The starting design is an 89-residue helical minibinder directed at a GNAT family N-acetyltransferase.

Target sequence: MEEKYEFRSKYFEELNINEFYEIVKARYEVFACEQEITCENDFDDRDRECIHLFIVDKDTKNENIAGYCRLLPAGLAYDEASIGRVLIQKKYRNKGLAKEMMIRAIEDIKKEFNTDKITLSAQSYIKNLYKSVGFMEVSDEYDEAGIPHIKMKYRI

Starting design: GNKAERSFEELRDSLIDEGIEAEEIDFVFFDNAFILDKLYLILKGHDVDVEEVMEKIYDIFIEKKESGDMEKFEDDMEELYEEIKKKIQ

The binder sits mainly on its second helix. Its F30 rests among target V86, A98, I126, L129 and Y130, while its L36, D37 and Y40 gather around target Y125. Helices 1 and 4 add peripheral contacts. All structures and outcomes here are computed predictions, not assay measurements.

Round 1 combines E23V and D26A. Binder E23 forms a salt bridge with target K99, and D26 lies against target N128. Predicted engagement falls sharply, and the starting design remains the incumbent. No reliable pose emerges. Removing acidic groups near a lysine may be costly, but the substitutions cannot be separated.

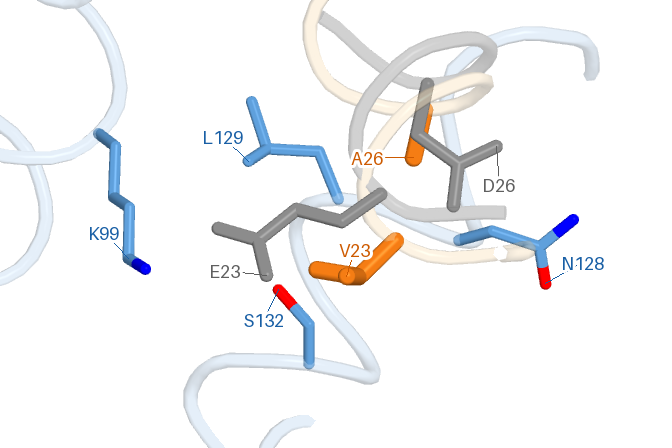
E23V and D26A near target K99, N128, L129 and S132, with old side chains gray, new ones orange and target residues blue. Here and below, any dashes link polar atoms that lie close in one sampled model; only those that persist from model to model count as bonds in the text.

Round 2 tests E5M, at a loop glutamate touching target E141 and P148. The substitution appears favorable to predicted binding and is carried forward. M5 has no persistent target contact, so the gain plausibly comes from relieving repulsion with E141.

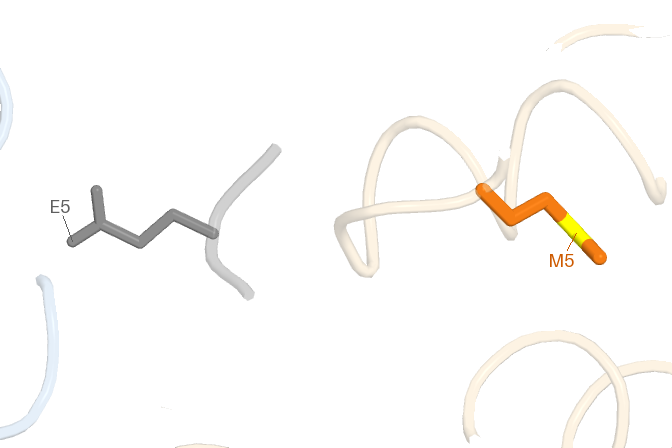
E5M, with the old binder superimposed on the new pose.

Round 3 pairs F30Y, in the hydrophobic pocket, with D37E, at an aspartate hydrogen-bonded to target Q123 and Y125. The incumbent is predicted to be the far better binder. The variant cannot be placed with confidence. A buried hydroxyl or an overlong acid could each upset a close fit.

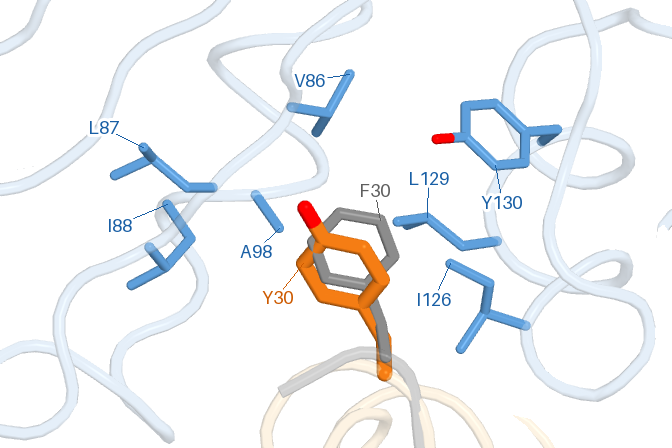
F30Y among target V86, A98, I126, L129 and Y130.

Round 4 introduces A33L and L36Y, whose original residues contact target I126 and Y125, respectively. With both present, the modelled hold loosens, and the pair is dropped. L33 additionally reaches target Q123 and Y125, and Y36 stays on Y125. However, binder F8 leaves Y125 and F30 leaves target Y130, suggesting that the bulk displaces neighbors.

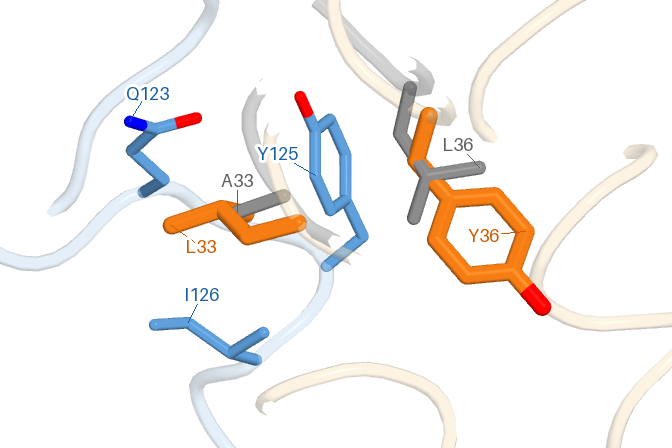
A33L and L36Y beside target Q123, Y125 and I126.

Round 5 combines E23D, at the salt bridge to target K99, with K85E, a helix 4 position without stable target contact. The change is predicted to enhance affinity, and both substitutions join the incumbent. D23 keeps the bridge and also packs against K99, while binder F27, V28 and D31 gain contacts with target K95, N94 and I88, respectively. E85 stays off the interface. The shorter acid may seat the helix better, though a contribution from the charge reversal is possible.

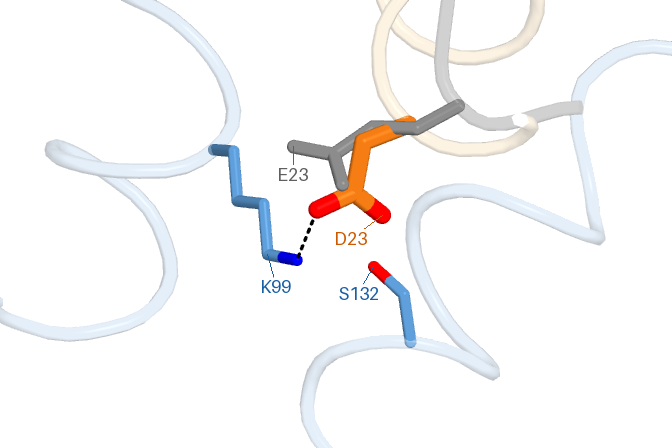
E23D beside target K99 and S132.

Round 6 tests A33F and D37N. Binder A33 only grazes target Q123, Y125 and I126, while D37 hydrogen-bonds to Q123 and Y125. The pair proves very harmful to predicted binding and is discarded. With no dependable pose, crowding at 33 and loss of charge at 37 both remain candidates.

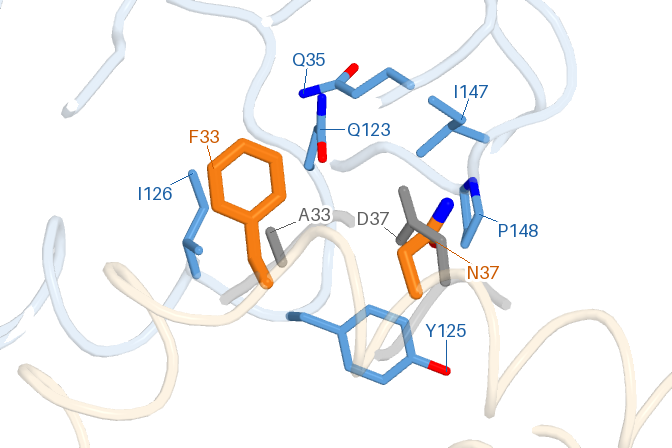
A33F and D37N near target Q35, Q123, Y125 and I126.

Round 7 introduces F30D and F34Q, replacing the pocket phenylalanine and another that lies on target E34 and Q35. Engagement likely fades severely, so the incumbent stands. The pose is unresolved. Burying a carboxylate among hydrophobic residues is probably expensive, although F34Q may add to the loss.

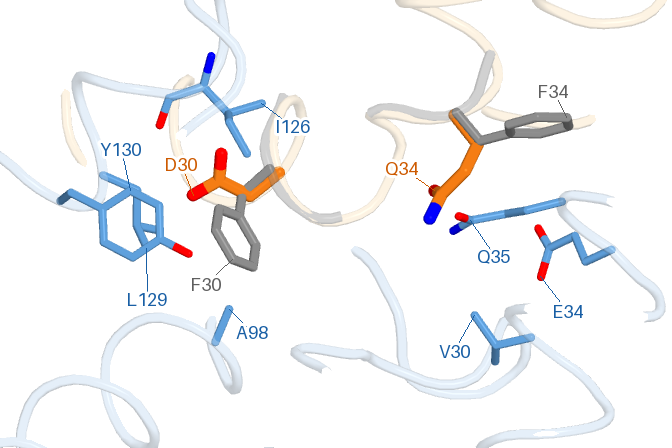
F30D and F34Q, overlaid on the earlier pose, near target E34, Q35, I126 and L129.

Round 8 pairs F30L, again in the pocket, with E74V, at a glutamate that touches target K90, bridges to R93 and lies near E34. The combination seems strongly unfavorable to predicted binding and is rejected. L30 no longer reaches target V86 or Y130, and V74 retains only K90. An underfilled pocket and a missing salt bridge could both contribute.

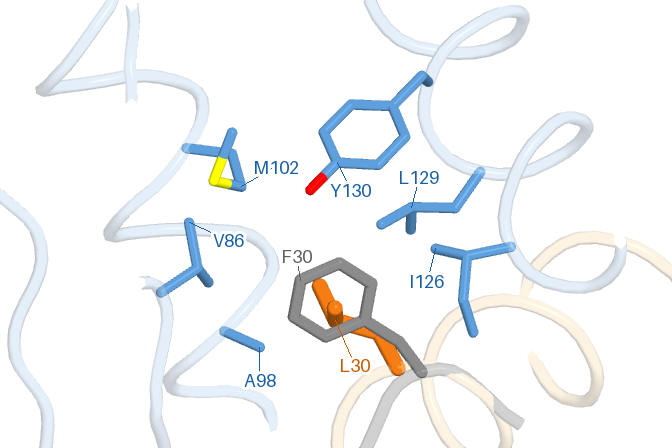
F30L among target V86, A98, I126, L129 and Y130.

Round 9 combines D23N, at the bridge to target K99, with F34L, over target E34 and Q35. The computed comparison favors the incumbent by a wide margin. L34 keeps both partners, but N23 merely brushes target K99 and S132. The lost charge pair is a plausible cause, though it is not isolated.

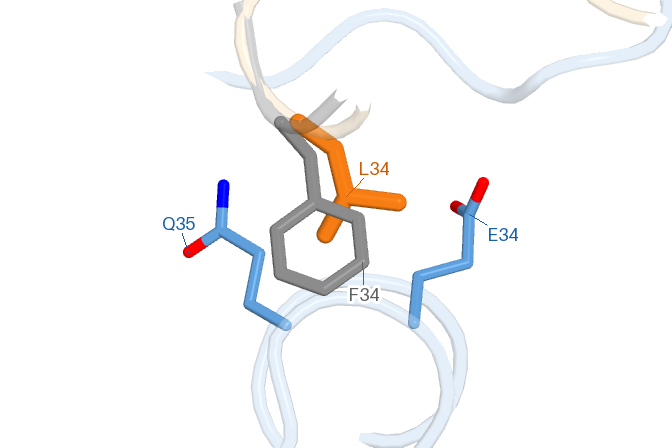
F34L beside target E34 and Q35.

Round 10 tests F34N alone at the same contact with target E34 and Q35. The predicted grip weakens, and F34 is retained. N34 hydrogen-bonds to both residues, yet binder V28 loses target N94 and D31 loses target I88. The new bonds apparently do not replace the packing of a larger side chain.

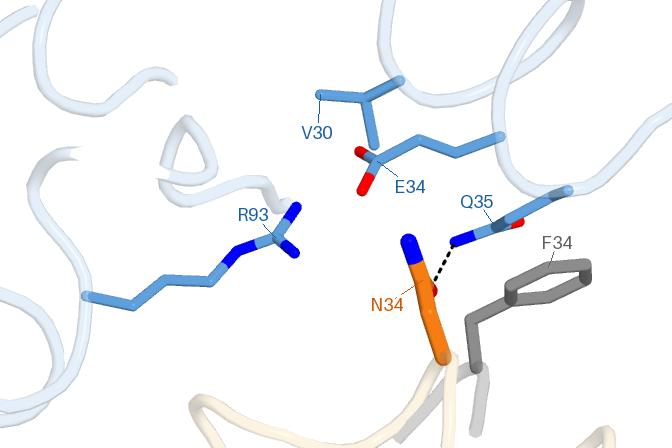
F34N near target V30, E34, Q35 and R93.

Round 11 makes D37Y, at the aspartate that bonds to target Q123 and Y125 and rests on I147. The model indicates a large reduction in affinity, and the incumbent is unchanged. No trustworthy pose results. This single substitution suggests that the site needs a compact hydrogen-bonding group and cannot accommodate a ring.

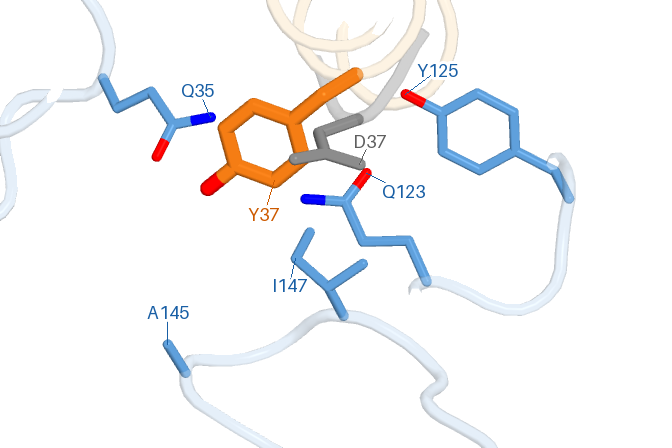
D37Y near target Q123, Y125, A145 and I147.

Round 12 tests D31L. Binder D31 contacts target I88 and R93 and hydrogen-bonds to the backbone of N94. The substitution is highly detrimental to computed binding and is not kept. The binder's placement becomes uncertain, probably because leucine cannot supply the side-chain hydrogen bond to this loop.

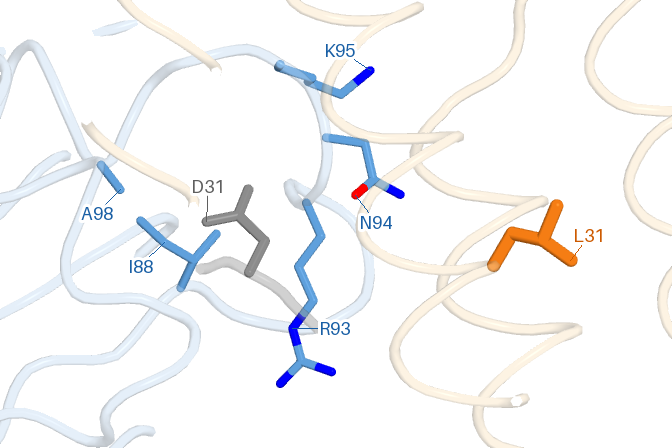
D31L, overlaid on the earlier pose, near target I88, R93, N94 and K95.

Round 13 introduces F73N, at a helix 4 residue with only a glancing contact to target N94. Predicted engagement drops steeply, leaving the incumbent in place. N73 has no lasting target contact, binder F27 shifts from target N94 and K95 to K99, and V28 also leaves N94. F73 may therefore brace the binder's own fold behind the interface.

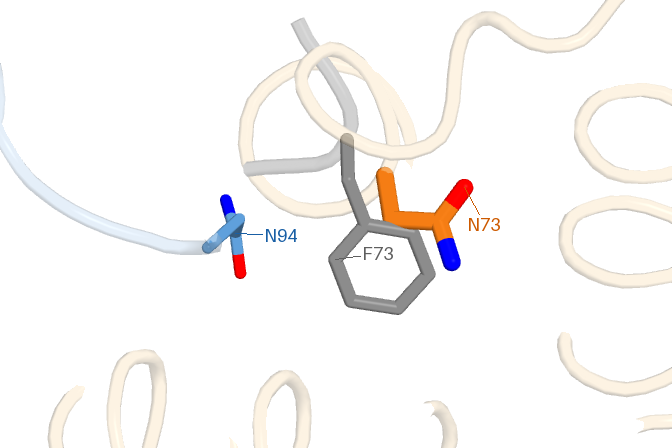
F73N near target N94.

Round 14 pairs D26S, over target N128 and L129, with L36W, on target Y125. Together they appear very unfavorable to modelled binding, and neither is adopted. Both new residues keep those partners, but binder F27 leaves target N94 and K95, and E78 loses a salt bridge to target K90. Tryptophan's bulk or the missing acid may shift the binder.

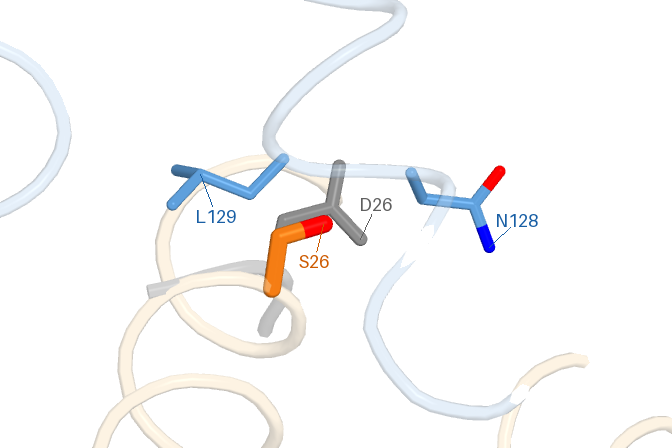
D26S beside target N128 and L129.

Round 15 combines D26E, at the same contact with target N128 and L129, and E71L, at a loop glutamate bridged to target K95. The incumbent remains the better predicted binder. E26 gains a hydrogen bond to N128 but leaves L129, L71 loses the bridge, and binder R12 moves from N128 to the backbone of target Y125. Either substitution could account for the decline.

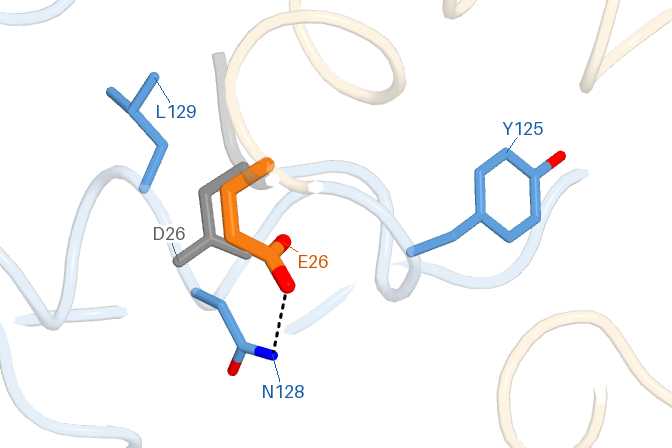
D26E near target Y125, N128 and L129.

Round 16 pairs F34R, over target E34 and Q35, with E71L, again at the bridge to target K95. The predicted hold stays about the same, and the incumbent is kept. R34 packs on both original partners, and L71 touches target K91. Arginine's long chain may stand in for the ring. The result also hints that D26E drove the previous decline, unless R34 is offsetting a cost from L71.

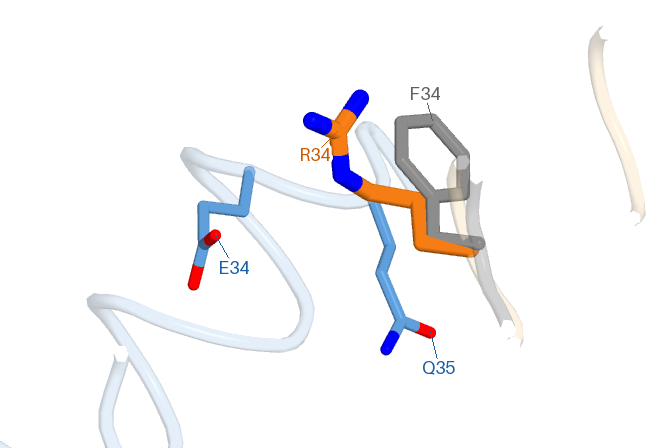
F34R beside target E34 and Q35.

Round 17 introduces E9D and F27I. Binder E9 is now in only marginal contact with target K127, and F27 lies along target N94, K95 and G96. The pair is predicted to raise affinity and is carried forward. D9 forms a salt bridge with K127, while I27 keeps N94 and G96 but releases K95. The charge pair or a better fit against the loop could explain the gain.

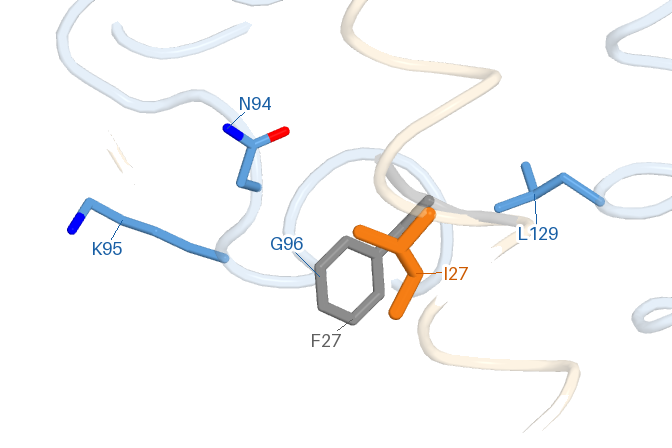
F27I near target N94, K95, G96 and L129.

Round 18 combines A33Y, at the alanine skimming target Q123, Y125 and I126, with D37N, at the aspartate bonded to Q123 and Y125. Predicted binding suffers greatly, and the variant is set aside. Y33 hydrogen-bonds to target Q35 and packs on Q123 and I126. N37 keeps hydrogen bonds to Q123 and Y125 but loses the backbone-mediated one to Y125. As in round 6, bulk at 33 and lost charge at 37 are confounded.

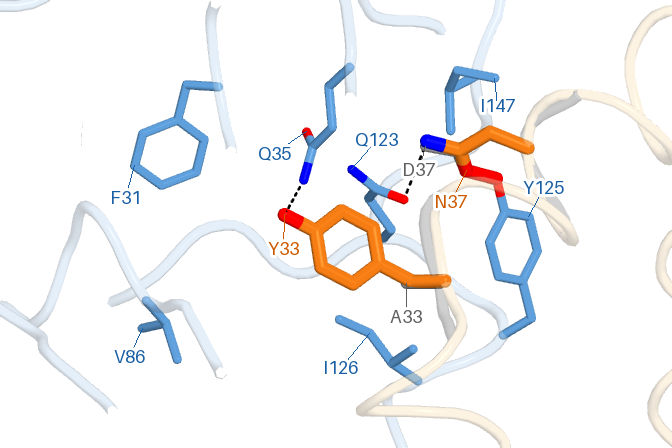
A33Y and D37N near target Q35, Q123, Y125 and I126.

The best design overall is the round 17 variant, carrying E5M, E9D, E23D, F27I and K85E. It has a confidently modelled interface and is predicted to bind far better than the start.

Final design: GNKAMRSFDELRDSLIDEGIEADEIDIVFFDNAFILDKLYLILKGHDVDVEEVMEKIYDIFIEKKESGDMEKFEDDMEELYEEIEKKIQ

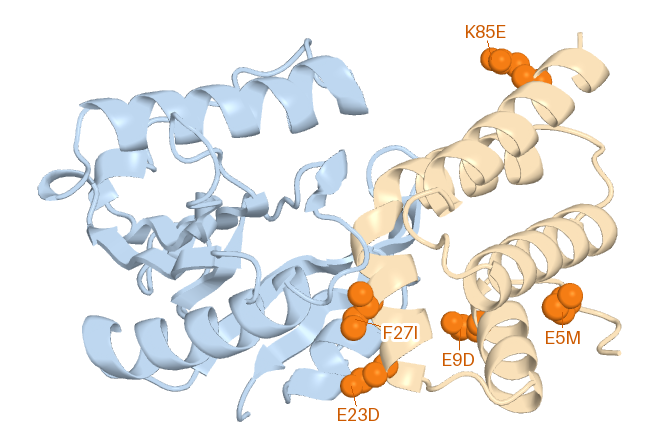
The final complex, with the target pale blue, the binder pale orange and side chains that differ from the start as orange spheres.

For this target, the predictions favor an interface carried by binder helix 2, with D31 bonded to the backbone of target N94 and D37 to target Q123 and Y125. They also favor phenylalanine at 30 in the hydrophobic pocket, although its replacements are only tested in pairs. Binder position 34 appears to need a large side chain over target E34 and Q35, and F73 seems to provide support from behind.

At the edges, the predictions favor short acids at binder 9 and 23, facing target K127 and K99, and an uncharged residue at 5, near target E141. Retaining D26 and fitting isoleucine at 27 against the target's N94 loop are consistent with the best result. They disfavor replacing D31 or D37 with bulky side chains and, on paired evidence, enlarging A33 or L36. Additional contacts bring no predicted benefit in variants that disturb the existing ones.